The target is the Clp protease N-terminal domain-containing protein from Gammaproteobacteria, and the binder is an antibody Fv, a heavy and a light variable domain.

Target sequence: MLRRLNPYCARAMEGAASLCQTRAHAEILPEHWLLKLLEQGEGDLTVLARRYEWDMDAIWQDLLNFLEKLPRSVRSRPQLSDSTQTLMQDAWLRASLAGEEQIRSIHLLMALVDRQSLVRCDGLWPLLTLGVS

Starting antibody, heavy then light: VH: DVQLQESGPSLVKPSQTLSLTCSVTGDFISRSRRSWIRKFPGNRLEYMGYVLSSDRKFYNPSLKSRISITRDTSKNQYYLDLNSVTTEDTATYYCANLHRGYWGQGTLVTVSA VL: DIVLTQSPATLSVTPGNSVSLSCRASQSVGTSLHWYQQKSHESPRLLIKYANKRLSGIPSRFSGSGSGTDFTLSINSVETEDFGMYFCQQSFDGPFTFGGGTKLEIK

This is the structural model for those sequences.
């Protein structure tokens, strides 16, 4: 599954894992991955943010606040959460049905729009409303 | 220009439901988080709750089960219902888009017999 | 609930002088602290978001600083239109809360 990520999504996932280790979080949540995707500042998410005039400062700070509140555990290696695994599986299905060989950030975003329960951070509401327009 | 305007009764009797409407122009309520805030006599502000673009809601626990925030995207309006009011609910009520800094003008609601 | 304590409650100043308004949080709010101005008979106006990010259209004489529990709004060379109430607000944890306000008045 991880081998199906395009380079942009893969770098963000590596950053999410590193962030979990630094903060002593036991699981890599979709919110960790999204924070790193937004930090990179390129690709499909940047285009959508500009098109829909997302308040990127607010999204960024709300993600940081959510992650700051997560319980800390003394763990050696973080694991992918069930939500992150489901997100990746849903995104791969979208990429495959579109005839693509790799998961792009747009596939992740559309998977989130269709299964909004995968994220708990309320500050992600701009991403989750993408399909409404 | 984005404008928010509160409307509803200025006088409500104790035990009744306070119902307010926020009418929004120049922006779509379906695309952002929409909030209600109130200001008591003596300049104390209280954040009442919000509704997200996804229709998820957050209510201040101090309002318990008395509060409901709903919306009608076809009218570009959202609503506050506060049940079982007392004189302590007398305040100026604001609708707001806090992250953009847009506030309505406020409407004073007095709760008295 | 996170309590925001603003001091002083009232601040009297002669126009042209500079002032600092304090907001102290009962627990860390990171940088998720915002400043509002409210003049008589007007709705609140957002000045500074996230501790130090001035909104477009807000005069450069307004600035914010701090993180964690201690925050300051500074007004350099106060002008007559600056008199009114100032509130801080945290968005770190629900319910979001406001400070009790500082009244800025002419000396």
């Amino acid at each position: 599954m991880l081998r199906r990520l395009n380079p942009y999504c893969a770098r963000a996932m590596e950053g999410a894992a590193s962030l979990c280790q630094t903060r002593a979080h036991a699981e890599i949540l979709p919110e960790h991955w999204l924070l790193k995707l937004l930090e990179q500042g390129e690709g499909d998410l940047t285009v959508l943010a500009r098109r829909y005039e997302w308040d990127m400062d607010a999204i960024w700070q709300d993600l940081l606040n959510f992650l700051e509140k997560l319980p800390r555990s003394v763990r050696s290696r973080p694991q992918l959460s069930d939500s992150t695994q489901t997100l990746m599986q849903d995104a791969w299905l979208r990429a495959s049905l579109a005839g693509e060989e790799q998961i792009r950030s747009i596939h992740l975003l559309m998977a989130l729009v269709d299964r909004q329960s995968l994220v708990r951070c309320d500050g992600l509401w701009p991403l989750l409303t993408l399909g409404v327009s | 220009d984005v404008q928010l305007q509160e409307s509803g009764p200025s006088l409500v009797k104790p035990s009744q439901t306070l119902s307010l409407t926020c009418s929004v122009t120049g922006d779509f309520i379906s695309r952002s988080r929409r909030s209600w805030i109130r200001k008591f006599p003596g300049n104390r502000l209280e954040y009442m709750g919000y509704v997200l673009s996804s229709d998820r809601k957050f209510y201040n626990p101090s309002l318990k089960s008395r509060i409901s925030i709903t919306r009608d995207t076809s009218k570009n309006q959202y609503y506050l219902d506060l049940n079982s009011v007392t004189t302590e609910d007398t305040a100026t009520y604001y609708c707001a888009n806090l992250h953009r800094g847009y506030w309505g003008q406020g409407t004073l609601v007095t709760v008295s017999a | 609930d996170i309590v925001l304590t603003q001091s002083p409650a009232t601040l009297s100043v002669t126009p042209g002088n500079s002032v600092s308004l304090s907001c102290r949080a009962s627990q860390s709010v990171g940088t998720s602290l915002h400043w509002y101005q409210q003049k008589s008979h007007e709705s609140p106006r957002l000045l500074i978001k996230y501790a130090n990010k001035r909104l477009s259209g807000i005069p450069s004489r307004f600035s914010g600083s701090g993180s964690g529990t201690d925050f300051t709004l500074s007004i350099n060379s106060v002008e007559t239109e600056d008199f009114g109430m100032y509130f801080c607000q945290q968005s770190f944890d629900g319910p979001f809360t406001f400070g009790g306000g500082t009244k800025l008045e002419i000396k």

Every structure and every outcome described here is a model's prediction, and none has been tested in the lab.

## Heavy S to V at position 53

Residues are numbered sequentially along each chain. Heavy S53 sits in CDR-H2, where it rests against T129 of the target. This variant swaps that small polar serine for valine, which is bulkier and greasy.

The thing to know about S to V at heavy position 53 is that it is predicted to weaken the interaction with the target. The model gives no reliable placement for the variant, so its new contacts can't be read. One plausible reason is that this spot has little use for extra greasy bulk. The starting design remains the template.

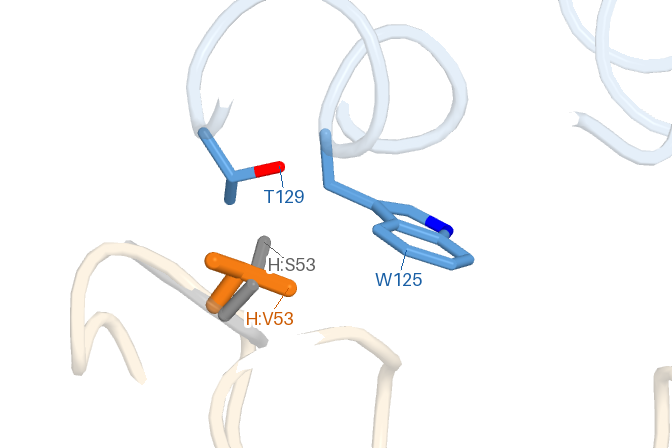
Heavy S53V, with the old side chain in gray, the new one in orange and target residues W125 and T129 in blue; the variant is laid onto the earlier design's pose. Dashes in these pictures mark polar contacts in a single prediction; some don't hold up in repeat predictions, and the text doesn't count them.

## Light T to K at position 31 and F to Y at position 92

Two light-chain replacements arrive together. T31, in CDR-L1, hydrogen-bonds to the target's Q61. F92, in CDR-L3, lies against N65, E68 and K69, and its backbone hydrogen-bonds to K69.

Scoring the pair suggests much better binding to the target, at least as computed. K31 gives up the hydrogen bond and only grazes Q61. Y92 keeps everything F92 had and adds a hydrogen bond to E68. Tyrosine is, in effect, phenylalanine with a hydroxyl group, so that extra bond probably helps, but the two edits were never separated and neither can claim the gain. Both carry forward into the new template.

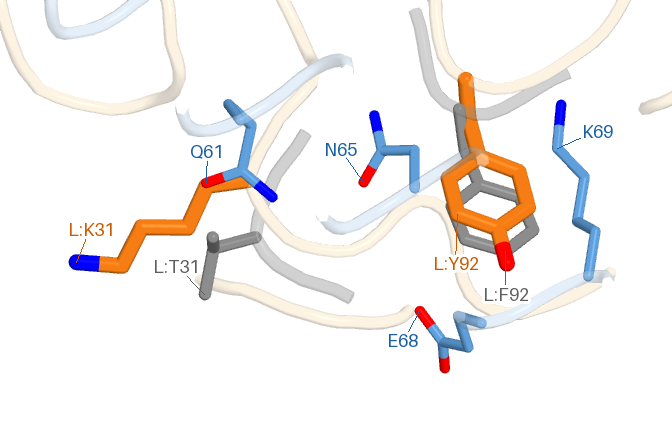
Light F92Y and T31K, shown with target residues Q61, N65, E68 and K69.

## Heavy R to F at position 33, heavy S to T at position 53, light Y to S at position 92

This variant makes three replacements. Heavy R33, in CDR-H1, packs against the target's W125. Heavy S53 now makes only slight contact with W125 and T129. Light Y92 is the newly installed tyrosine, touching N65, E68 and K69.

The variant was built from the template, and toward the target it is predicted to be much the weaker binder. No dependable pose comes with it, so the contacts can't say which edit did the harm. Serine at light position 92 does remove an entire aromatic ring, which may be part of the story. The template is unchanged.

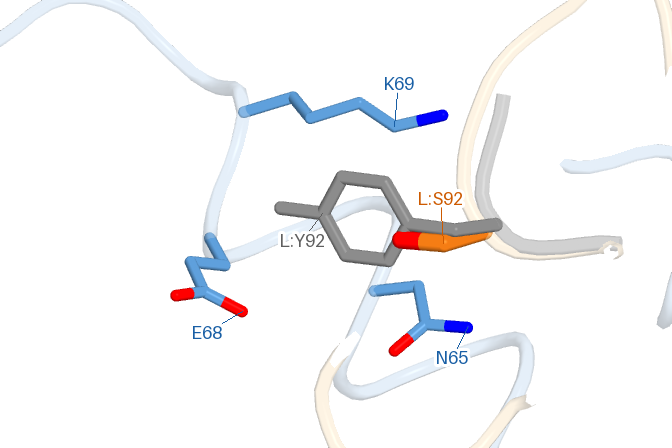
Light Y92S laid onto the earlier design's pose, with target residues N65, E68 and K69.

## Heavy R to L at position 33

Here heavy position 33 is changed alone. R33 still packs on the target's W125, and leucine would offer a greasy side chain of moderate size with no charge.

Comment attached to R to L at heavy position 33: predicted to hurt binding, and by a large margin. The model again fails to settle on a trustworthy pose. Since leucine could in principle also pack on a tryptophan, the likelier loss is arginine's positive charge, which suits a surface rich in acidic residues such as D62. That is an inference, not something the contacts show. The template keeps its arginine.

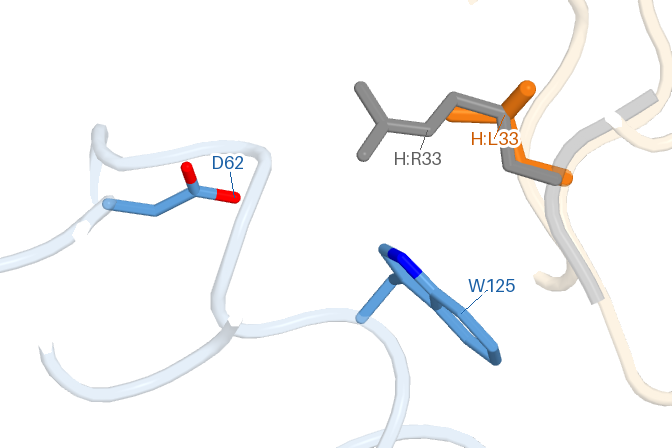
Heavy R33L laid onto the earlier design's pose, with target residues D62 and W125.

## Heavy S to P at position 54

Heavy S54 sits next to S53 in CDR-H2 and has only a glancing contact with the target's Q116. The replacement is proline.

The thing to know about S to P at heavy position 54 is that it is predicted to strengthen the interaction with the target. P54 itself holds no lasting contact. The changes show up in its neighbors: heavy F28 now packs on S133, while heavy L52 leaves D122 and settles on L128 and T129. Leucine is probably better matched to a greasy partner like L128 than to a charged aspartate, though how the proline brings this about isn't clear from the contacts. P54 joins the template.

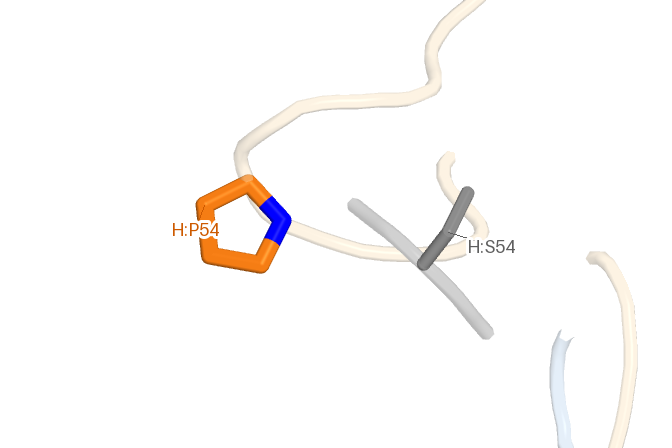
Heavy S54P with the old binder laid onto the new pose; no target residue is close enough to be drawn.

## Light S to N at position 32

Light S32, in CDR-L1, hydrogen-bonds to the target's N65. Asparagine is also polar, but larger.

Scoring S to N at light position 32 suggests poorer binding to the target, according to the model. N32 keeps the bond to N65 and adds one to D62, which looks like progress on paper. At the same time, light Y92 loses its hydrogen bond to E68. Perhaps the larger side chain disturbs its surroundings enough to cancel what it gains. Serine stays in the template.

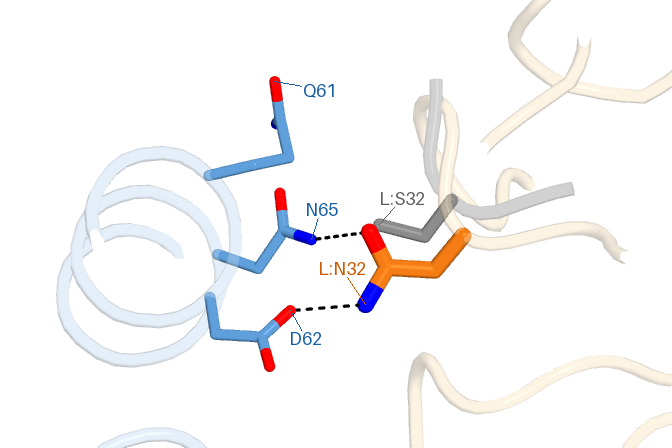
Light S32N, shown with target residues Q61, D62 and N65.

## Heavy S to M at position 32, light Y to I at position 50, light K to N at position 53

Three more replacements come at once. Heavy S32, in CDR-H1, packs on the target's W125. Light Y50, in CDR-L2, packs on A58 and Q61 and hydrogen-bonds to D62. Light K53, also in CDR-L2, forms a salt bridge with D57.

This variant was built from the template, and toward the target it is predicted to be far the weaker binder. It has no pose worth reading. Isoleucine can't hydrogen-bond through its side chain and asparagine carries no charge, so the links to D62 and D57 were probably both at risk, but the blame can't be divided among the three. The template stands.

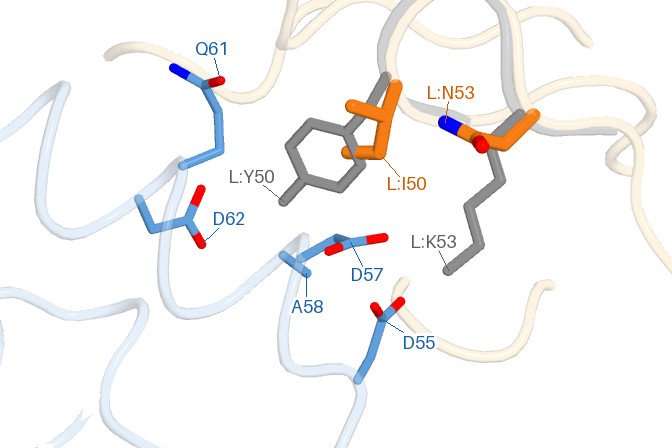
Light Y50I and K53N laid onto the earlier design's pose, with target residues D55, D57, A58, Q61 and D62.

## Light K to F at position 49

Light K49 is a framework residue, outside the CDRs, yet it reaches the target and forms a salt bridge with D55. This variant puts phenylalanine there.

Comment attached to K to F at light position 49: predicted to hurt binding badly. No confident model of the new contacts emerges. The inference is simple, though: an uncharged aromatic ring can't replace a positive charge facing an aspartate. The lysine remains.

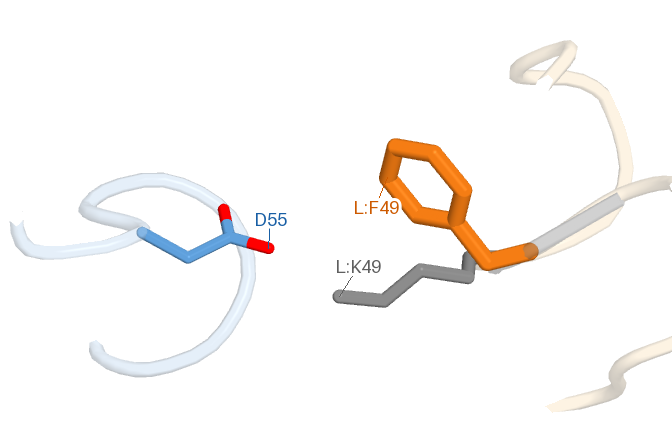
Light K49F laid onto the earlier design's pose, with target residue D55.

## Heavy Y to K at position 50

Heavy Y50, in CDR-H2, both packs on the target's D122 and hydrogen-bonds to it. Lysine would bring a positive charge to the same aspartate.

The thing to know about Y to K at heavy position 50 is that it is predicted to weaken the interaction with the target. K50 does form a salt bridge with D122, heavy R31 now packs on V132, and light D93 packs on K69. Against that, heavy L52 loses L128 and T129, and heavy S53 loses a hydrogen bond to Q116. The new charge pairing probably doesn't make up for the contacts lost around it. Tyrosine stays.

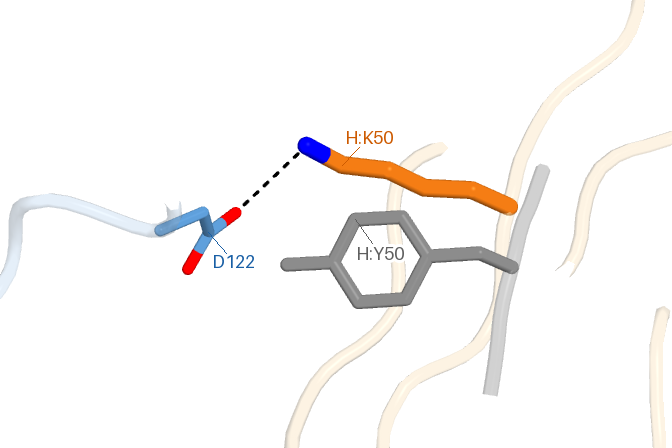
Heavy Y50K, shown with target residue D122.

## Heavy S to D at position 30, heavy Y to F at position 50, light Y to L at position 50

Heavy S30, in CDR-H1, lightly brushes T129, V132 and S133 of the target. Heavy Y50 holds D122 as before, and light Y50 still packs on A58 and Q61 while hydrogen-bonding to D62. All three are replaced together.

Scoring this trio suggests much poorer binding to the target, as far as the model can tell. It offers no reliable pose. Phenylalanine and leucine both lack tyrosine's hydroxyl, so hydrogen bonds to D122 and D62 may have gone, but the share of each edit is unknown. The template is untouched.

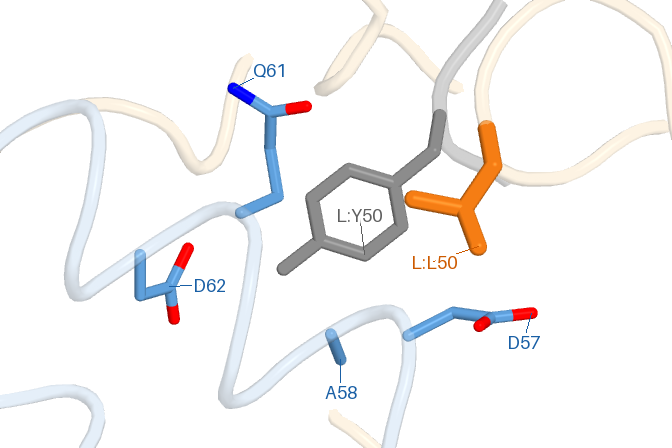
Light Y50L laid onto the earlier design's pose, with target residues D57, A58, Q61 and D62.

## Light Y to R at position 50

Light position 50 now changes alone, from the tyrosine that packs on A58 and Q61 and hydrogen-bonds to D62, to arginine, which is long and positively charged.

The variant was built from the template, and toward the target it is predicted to be the weaker binder. R50 keeps the packing and turns the hydrogen bond to D62 into a salt bridge. Elsewhere, light K49 loses its salt bridge with D55 and light Y92 loses its hydrogen bond to E68. A likely reading is that one new charge pair doesn't repay those two losses. The tyrosine is kept.

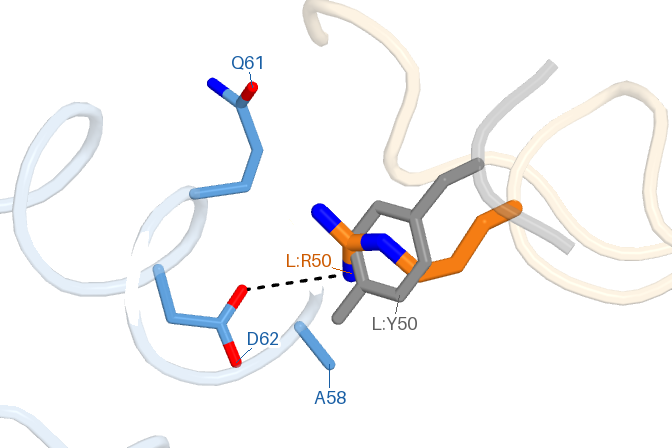
Light Y50R, shown with target residues A58, Q61 and D62.

## Heavy S to M at position 30, light K to Q at position 31, light K to N at position 49

Heavy S30 makes only light contact with T129, V132 and S133. Light K31 grazes Q61, and light K49 holds its salt bridge with D55.

Comment attached to this trio: predicted to hurt binding. M30 packs on V132, Q31 grazes Q61 much as the lysine did, and light Y92 gains packing on E68. But N49 has no lasting contact with the target, heavy L52 loses L128 and T129, and heavy S53 loses its hydrogen bond to Q116. The missing charge at light position 49 is a reasonable suspect, though the edits weren't tested apart. None is carried forward.

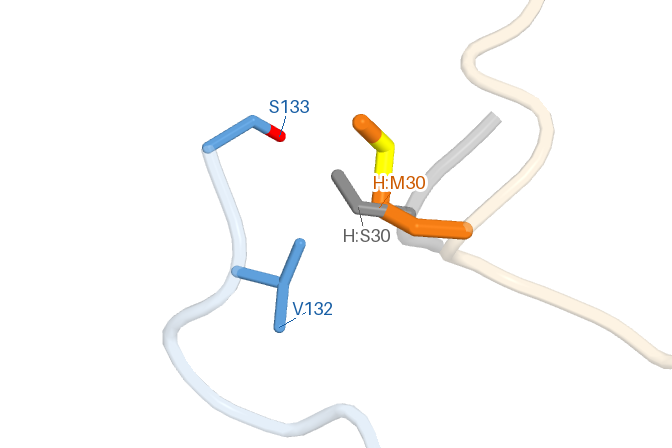
Heavy S30M, shown with target residues V132 and S133.

## Light G to S at position 30

Light G30, in CDR-L1, has no side chain and no steady contact with the target. Serine adds a small polar one.

The thing to know about G to S at light position 30 is that it is predicted to strengthen the interaction with the target. S30 forms a hydrogen bond to Q61, the residue that T31 held in the starting design. A small polar group beside a polar glutamine is a natural match, and probably the source of the gain. S30 enters the template.

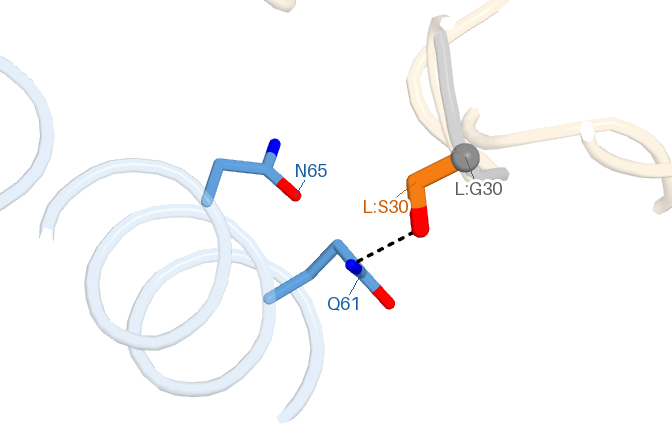
Light G30S, shown with target residues Q61 and N65.

## Heavy S to A at position 30, heavy K to L at position 57, light G to N at position 94

Heavy S30 barely reaches T129 and V132. Heavy K57, in CDR-H2, and light G94, in CDR-L3, have no steady contact with the target at all.

Scoring this trio suggests better binding to the target, again as a prediction. The backbone of A30 now hydrogen-bonds to W125, while L57 and N94 still touch nothing consistently. Around them, heavy S53 and R56 take up packing on W125 as heavy S32 and R33 let go of it, and heavy L52 trades L128 for D122. The contacts don't show which replacement matters. All three are carried forward.

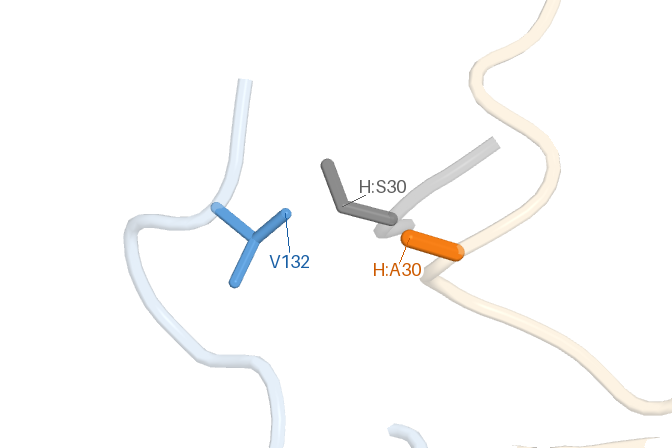
Heavy S30A, shown with target residue V132.

## The final design

The last template is also the best design overall, and it is predicted to bind far better than the starting antibody. It carries A30, P54 and L57 in the heavy chain, and S30, K31, Y92 and N94 in the light chain.

Final antibody, heavy then light: VH: DVQLQESGPSLVKPSQTLSLTCSVTGDFIARSRRSWIRKFPGNRLEYMGYVLSPDRLFYNPSLKSRISITRDTSKNQYYLDLNSVTTEDTATYYCANLHRGYWGQGTLVTVSA VL: DIVLTQSPATLSVTPGNSVSLSCRASQSVSKSLHWYQQKSHESPRLLIKYANKRLSGIPSRFSGSGSGTDFTLSINSVETEDFGMYFCQQSYDNPFTFGGGTKLEIK

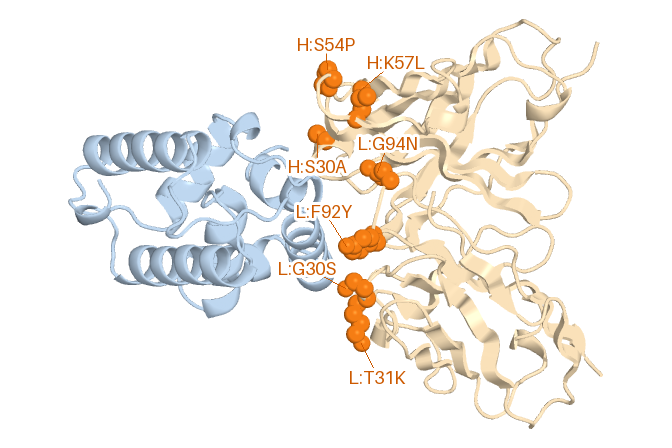
The whole final complex, with the target in pale blue, the binder in pale orange and the side chains that differ from the start as orange spheres.

## What this target wants from a binder

This surface is rich in acid, and the predictions favor answering it with well-placed positive charge. Light K49 opposite D55 is the clearest case: phenylalanine there is predicted to be very costly, and asparagine fared poorly too, though in company. Heavy R56, never varied, pairs with D122. Heavy R33 also looks worth keeping, since leucine alone did great predicted harm, even though its packing on W125 is absent from the final model.

Charge is not a cure-all. At heavy position 50 and light position 50 the predictions favor tyrosine, which offers a ring and a hydroxyl together. Lysine at the first and arginine at the second each made a salt bridge and still lost ground. Greasy replacements at both positions appeared only in losing groups, so the case against them is weaker.

Light position 92 seems to want an aromatic side chain, preferably tyrosine, against N65, E68 and K69, although its edits always came with others. Nearby, light D93 supplies the negative charge that K69 calls for.

Small polar side chains suit light positions 30 and 32, facing Q61 and N65; the larger asparagine at 32 was predicted to be worse. Heavy S53 is also best left small, as valine alone did worse. Proline at heavy position 54 is favored despite touching nothing itself. Alanine at heavy position 30 rests on a group result and deserves less confidence.

The main things to avoid, then, are removing a charge that already has a partner, putting greasy side chains where polar contacts do the work, and assuming that a new salt bridge will pay for the contacts it displaces.